Nanobody mutations against a response regulator receiver domain

The surface this nanobody covers is made of two helices and the loops that follow them, a mix of small hydrophobic side chains, charged residues and exposed backbone. It belongs to a response regulator receiver domain-containing protein from Actinomycetes. Every structure and every effect on binding described here comes from a computer model, and none has been measured.

Target sequence: MELRCLIVDDSPHFLAAARGLLEREGMRVVAVASNGDDAVRLVVELGPDVTLVDIDLGQESGFDVVRRLTSETGLAPATVIVVSTHAEEDYADRISASRVAGFLPKTRLSVPAIRDVLGLTA

Starting nanobody: QVQLVESGGGLVQAGGSLRLSCAASGFTDEISVEAWFRRAPGKEREFVAAILLLVGKTFYTDSVKGRFTISRDHAKNTVSLQMNSLRPEDTAVYYCATQVPGEGKRYWGQGTRVTVSA

Predicted structure:
């Protein structure tokens, strides 16, 4: 089954690179967003299977965007993965509190890694 | 049994109005979003409008902004789509859809046909 992915990140360079990588590896990137308002709208419009949210979105925290997505749209937290260039240990308490599927460093982003975090490995 | 039932479709002349309604039944959990999608002949289903039921925020696709209004009647557990200034390109089957918090899937109605004649 082809997973439909939304990527939320305020870096145009990262969005382009991640879309290319994930689509080459067989994941459909149905949209990208650079802020929380667009992310909420796109979740409502598209219903993604997995949502990647950068922890640092400039003027917004990725954790606040996750809270908005889950509380306002009903998006299952277990379908959300937070991503960052920083170490997971820097955010361990907030990751746990958000009830998301997990965390991926941006340097380890791949379709197999996403599937592992979502618990979709056969 | 979970059920979404659309009503209010029909034939209308361009410039006219229709009001679609969506009734939801059989849901054991709160519904977080109610939305309308449409499918024109030969096209993929596309988003039209949605309301976030907890906070009341609404969204519209650009082509219907200012013409369509989505609203909720809490007492009747229904969501309506008021469609004004209809155009022939609004011709489609309109589907109601819902999202339950924490679930990874949407529930869909059977659709109601709207035909806008020139």
């Amino acid at each position: 089954m082809e997973l439909r992915c939304l990527i939320v990140d305020d870096s145009p360079h990262f969005l382009a690179a991640a879309r290319g990588l994930l689509e080459r590896e067989g994941m459909r990137v149905v949209a990208v967003a650079s802020n929380g308002d667009d992310a909420v709208r796109l979740v409502v419009e598209l219903g993604p299977d997995v949502t990647l949210v950068d922890i640092d979105l400039g003027q917004e925290s990725g954790f606040d965007v996750v809270r908005r997505l889950t509380s306002e749209t009903g998006l299952a937290p277990a379908t959300v993965i937070v991503v960052s260039t920083h170490a997971e240990e820097d955010y361990a308490d907030r990751i746990s509190a958000s009830r998301v599927a997990g965390f991926l460093p941006k340097t380890r982003l791949s379709v197999p890694a996403i599937r592992d975090v979502l618990g979709l490995t056969a | 049994q979970v059920q979404l039932v659309e009503s209010g479709g029909g034939l209308v002349q361009a410039g006219g109005s229709l009001r679609l309604s969506c009734a939801a039944s059989g849901f054991t959990d709160e519904i977080s979003v109610e939305a309308w999608f449409r499918r024109a002949p030969g096209k993929e289903r596309e988003f039209v409008a949605a309301i976030l039921l907890l906070v009341g925020k609404t969204f519209y696709t650009d082509s219907v902004k200012g013409r369509f209004t989505i609203s909720r009647d809490h007492a009747k557990n229904t969501v309506s789509l008021q469609m004004n200034s209809l155009r022939p390109e609004d011709t489609a089957v309109y589907y109601c859809a819902t999202q339950v918090p924490g679930e990874g899937k949407r529930y869909w109605g059977q659709g109601t046909r709207v035909t806008v004649s020139a």

Numbering runs sequentially along each chain and follows no antibody scheme. At the start, the nanobody's framework residue F47 rests against target V44 and E45, its CDR2 residue F59 covers V40 and R41, and its CDR3 residue R106 hydrogen bonds to the backbone of V43 and V44. Near the other helix, binder S32 and V33 in CDR1 meet target T73, while binder G102 in CDR3 hydrogen bonds to target G74. Each candidate is made from the best design so far and compared with it.

1. Q99->R, in the binder's CDR3, makes predicted binding much weaker. The glutamine only grazes target T73 and G74, yet with arginine the model cannot place the nanobody with any confidence. A longer, charged side chain may not fit beside this loop, though such light contacts do not explain the size of the loss. The starting design stays.

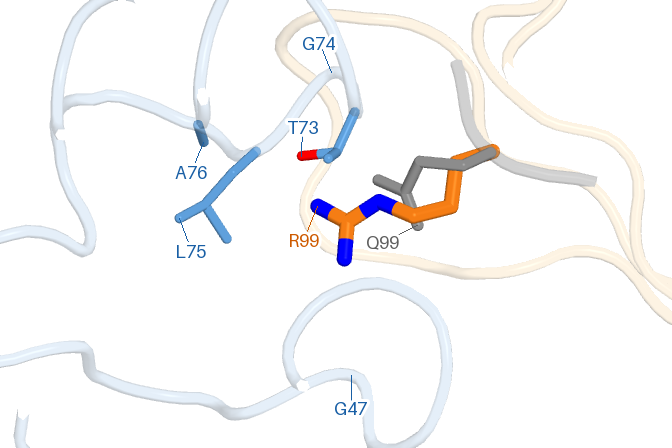
Q99->R laid onto the earlier design's pose near target T73 and G74, with the old side chain gray, the new one orange and target residues blue. Dashes in these pictures mark polar contacts in a single prediction; some don't hold up in repeat predictions, and the text doesn't count them.

2. With G104->P in CDR3, predicted affinity rises. The glycine has no consistent contact with the target, whereas proline brushes target A76 and T79, and neighboring binder K105 gains a salt bridge to target D49. Proline restricts the backbone, so it may hold the loop in a useful shape. This candidate becomes the best design so far.

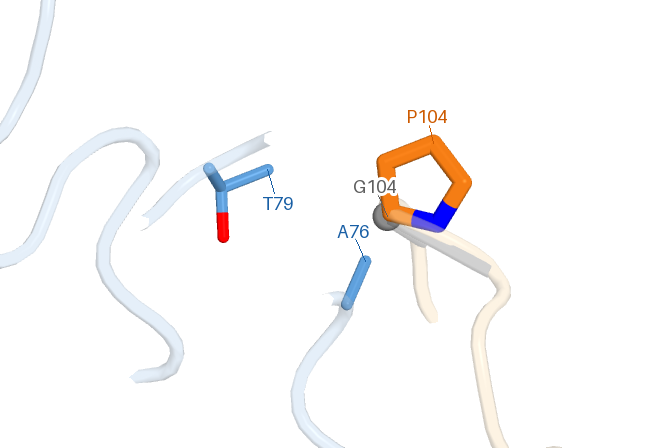
G104->P beside target A76 and T79.

3. Q99->R is now made on the design carrying P104, and predicted affinity falls sharply. The glutamine's faint contact with target T73 and G74 again gives way to an uncertain placement of the whole nanobody. Whatever proline does for CDR3, it does not appear to make arginine acceptable here, and Q99 remains.

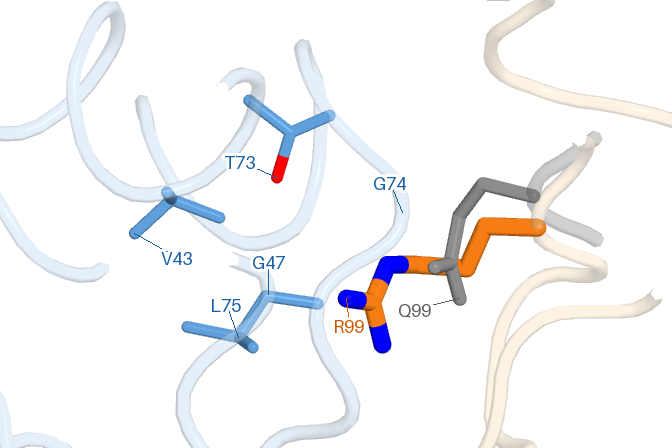
Q99->R with target V43, G47, T73, G74 and L75.

4. V33->A, in CDR1, leaves predicted binding about the same. Valine sits against target T73, which the shorter alanine hardly reaches. Binder L52 gains contact with target E72 and T73, while the salt bridge from binder K105 to target D49 disappears. These changes may roughly cancel, and V33 is kept.

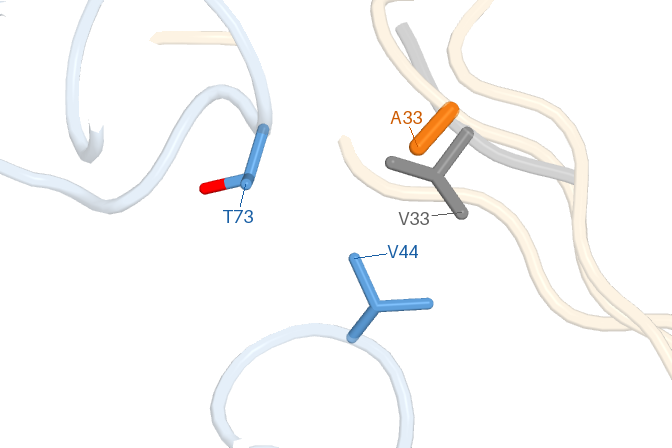
V33->A near target V44 and T73.

5. The candidate with F59->E in CDR2 is far less likely to bind, by the model. The phenylalanine ring lies against target R41 and V44, and the glutamate version has no reliable docked arrangement. An acid might seem a natural partner for R41, but the result suggests that covering the valine and the arginine's hydrocarbon stem matters more. F59 stays.

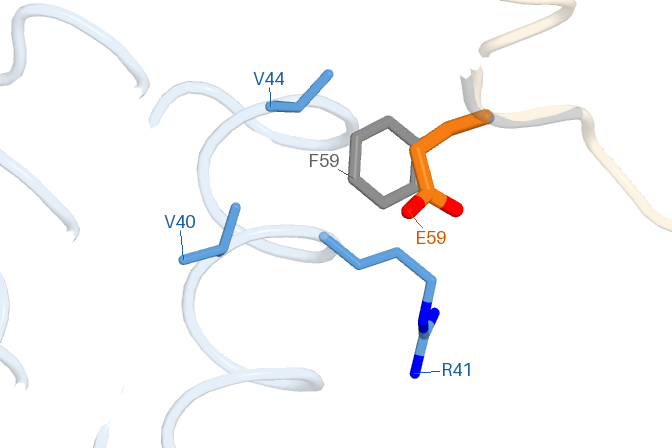
F59->E laid onto the earlier design's pose, with target V40, R41 and V44.

6. R106->M, in CDR3, brings a large drop in predicted affinity. Arginine donates hydrogen bonds to the backbone of target V43 and V44, and with methionine the model finds no convincing complex. Methionine is long and flexible but has no side-chain donor, a likely problem near a helix end where carbonyls are exposed. The mutation is dropped.

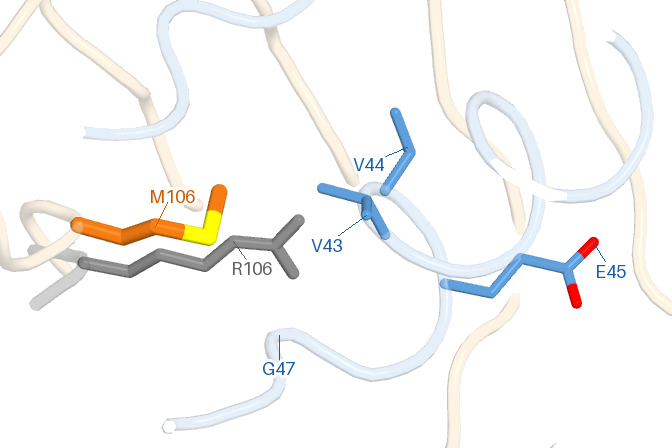
R106->M beside target V43, V44, E45 and G47.

7. With R106->K, predicted binding is weaker. Lysine keeps the positive charge but only skims target V43, V44 and G47, without arginine's backbone hydrogen bonds. Binder L52 also loses contact with target V44. Charge alone seems insufficient, perhaps because arginine reaches farther and spreads its donors across a flat group. R106 is retained.

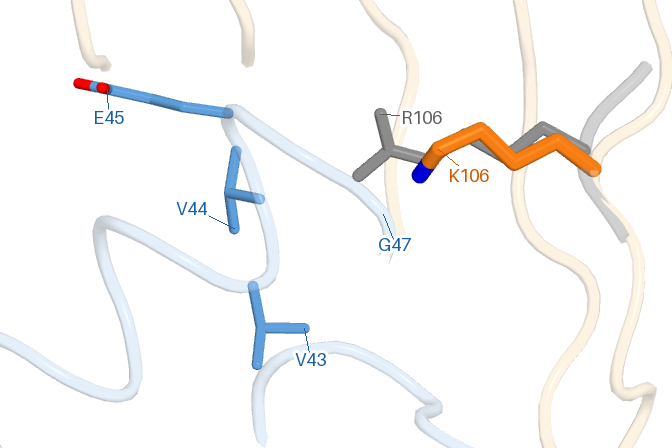
R106->K with target V43, V44, E45 and G47.

8. R106->G makes the nanobody much less likely to bind, by the model. Removing the side chain takes away the groups that bond to target V43 and V44, and the binding position becomes uncertain. Lysine's milder loss, compared with methionine or glycine, suggests that a positive donor can partly stand in for arginine. The best design so far is unchanged.

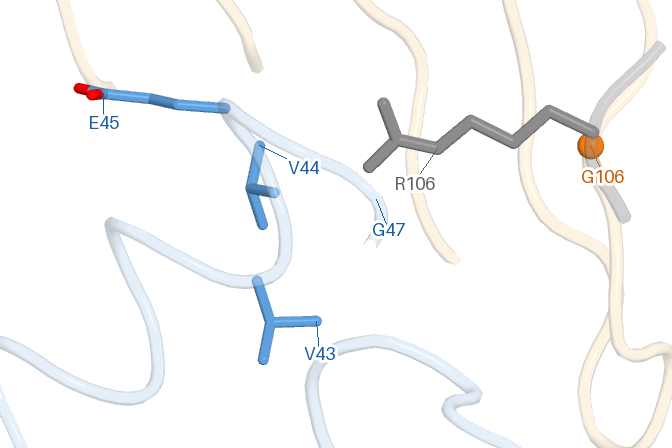
R106->G near target V43, V44, E45 and G47.

9. For G102->A in CDR3, predicted affinity falls. The glycine's backbone hydrogen bonds to the backbone of target G74, whereas alanine makes only glancing contact with G74 and A76. Binder L52 also comes away from target V44. The added methyl may shift the loop enough to break the bond while offering little in return, so alanine is not adopted.

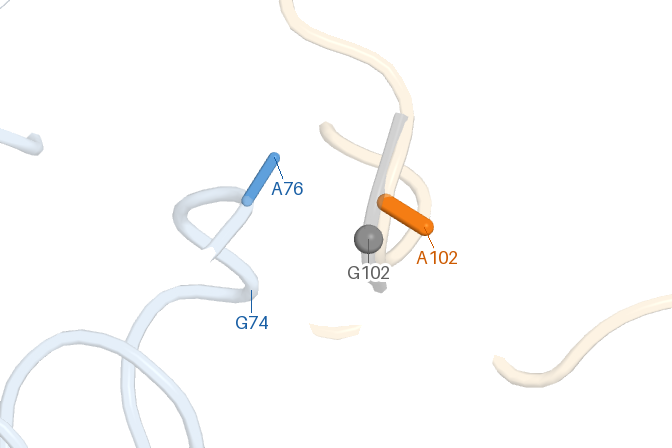
G102->A beside target G74 and A76.

10. S32->L, in CDR1, weakens predicted binding. Serine hydrogen bonds to the backbone of target T73, and leucine replaces that with nonpolar contact against the same residue. The salt bridge between binder K105 and target D49 is lost as well. The bulkier, flexible side chain apparently does not repay these losses, and the candidate is set aside.

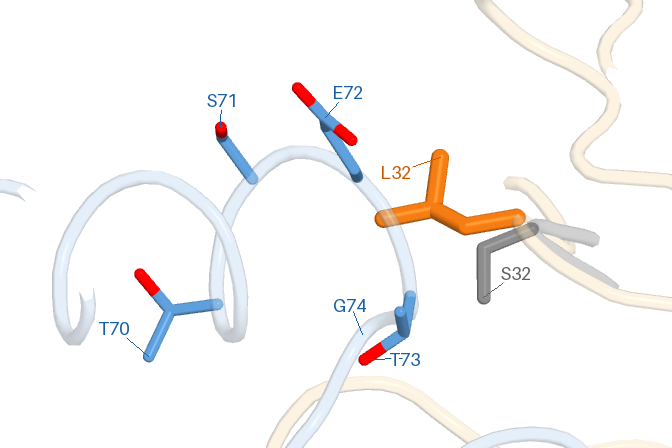
S32->L with the target stretch from T70 to G74.

11. With S32->P, the nanobody is more likely to bind, by the model. Proline also gives up the serine's hydrogen bond, but it nestles against target T73 and G74, and binder V55 gains contact with target E72. In exchange, binder V33 eases off target T73, binder L52 leaves target V44, and binder G102 loses its bond to target G74. The contrast with leucine suggests that a compact, rigid ring suits this spot better than added bulk. P32 is carried forward with P104.

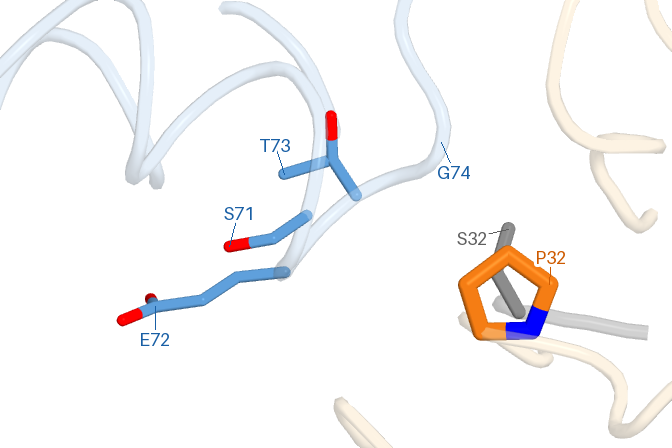
S32->P beside target S71, E72, T73 and G74.

12. G102->M gives stronger predicted binding. The glycine now has only marginal contact with target G74 and A76. Methionine just reaches the target's R99, and binder P101 settles against target G74. Unlike the earlier alanine, this mutation comes when the backbone hydrogen bond is already gone, so replacing glycine may cost less. The gain could owe more to P101 than to methionine's own light contact. M102 joins the best design so far.

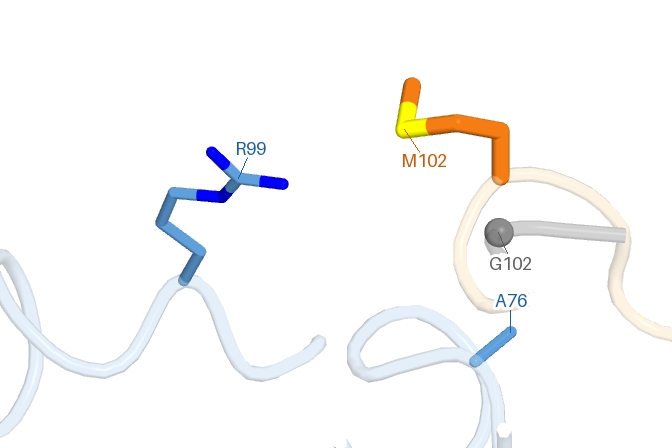
G102->M with target A76 and R99.

13. L52->N, in CDR2, lowers predicted affinity steeply. In the current design the leucine lies against target E72 and T73, and with asparagine the model no longer settles on a binding position. Leucine probably shields the nonpolar parts of those side chains, a job poorly suited to a polar amide that is costly to bury. L52 stays.

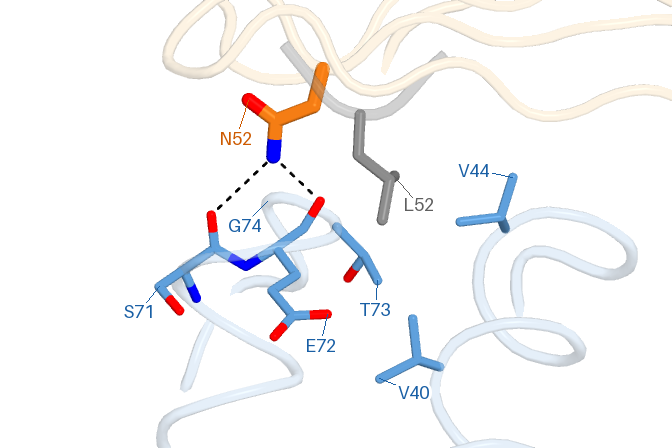
L52->N near target V40, V44, E72 and T73.

14. With Q99->V, predicted binding is far weaker. By this stage the binder's glutamine hydrogen bonds to the backbone of target T73 and rests against G74. Valine keeps the G74 contact, but its side chain cannot make the bond. Binder P101 also leaves target G74, although binder M102 gains contact with target P77. Together with the arginine results, this suggests a need for a neutral donor of about glutamine's length. Q99 is kept.

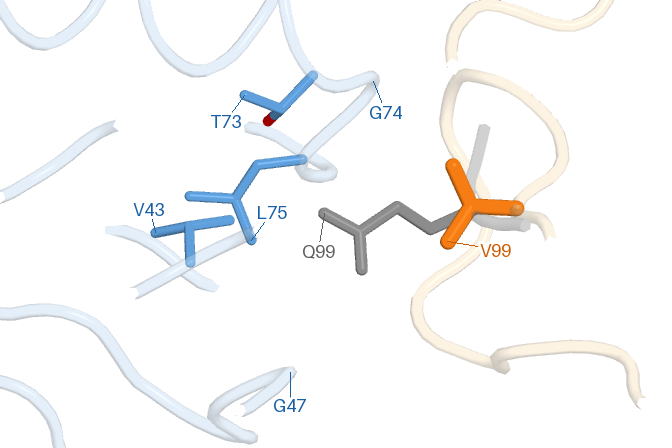
Q99->V with target V43, G47, T73, G74 and L75.

15. V100->S, in CDR3, leaves the candidate less likely to bind, by the model. Both side chains make only slight contact with target G74 and A76, so the contacts do not explain the result. The branched valine may help shape the loop, and it stays in place.

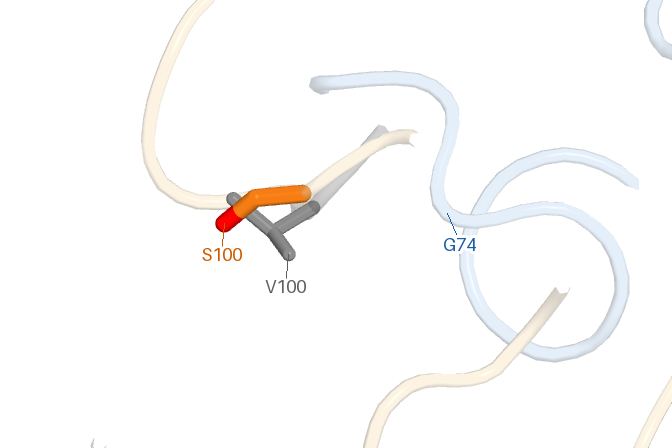
V100->S beside target G74.

16. After A50->I in CDR2, predicted affinity falls a long way. Alanine scarcely reaches target V44, while isoleucine presses against it, and binder M102 gains contact with target P77. However, binder F47 and F59 both lose their contact with V44, and binder L52 loses target T73. The larger side chain seems to act as a wedge, holding its neighbors off the surface. A50 is retained.

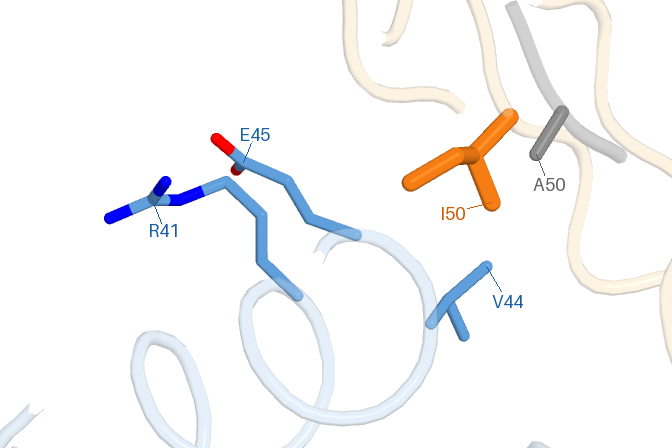
A50->I near target R41, V44 and E45.

The best design overall is candidate 12, which carries S32->P, G102->M and G104->P. Its predicted binding is much stronger than that of the starting nanobody, and the model is confident about its interface.

Final sequence: QVQLVESGGGLVQAGGSLRLSCAASGFTDEIPVEAWFRRAPGKEREFVAAILLLVGKTFYTDSVKGRFTISRDHAKNTVSLQMNSLRPEDTAVYYCATQVPMEPKRYWGQGTRVTVSA

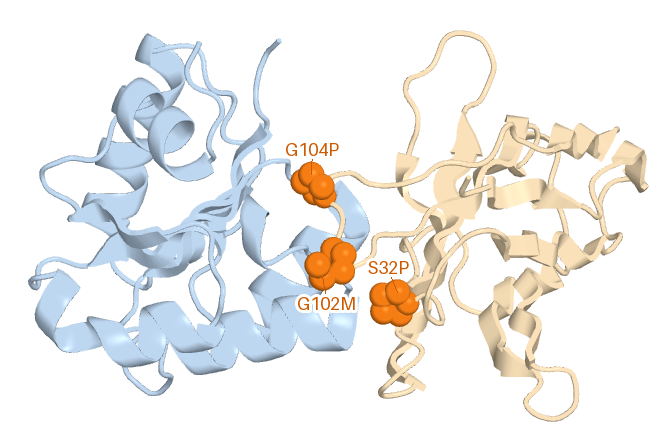
The final complex, with the target pale blue, the binder pale orange and the side chains that differ from the start as orange spheres.

For this target, the predictions favor a binder that covers small nonpolar patches and hydrogen bonds to the backbone exposed near the helix ends. Around target R41 to E45, that means aromatic rings at binder F47 and F59, a small residue at binder position 50 to leave them room, and arginine at binder position 106 to reach the backbone of target V43 and V44.

Around target E72 to G74, the predictions favor a close nonpolar cover from binder P32, V33, L52, V55 and P101, with binder Q99 bonding to the backbone of target T73. Binder position 33 tolerates alanine in the one background tried. Prolines at binder positions 32 and 104 raise predicted affinity, plausibly by steadying the loops, and methionine at 102 adds to it once both are present.

On the binder, the predictions argue against an acid at 59, polar replacements for L52 or V100, extra bulk at 50, leucine at 32, and substitutes for Q99 or R106, even one that keeps the arginine's charge. They also disfavor alanine at 102 while the glycine there still bonds to the target backbone. A new contact is best judged together with what it does to the contacts around it.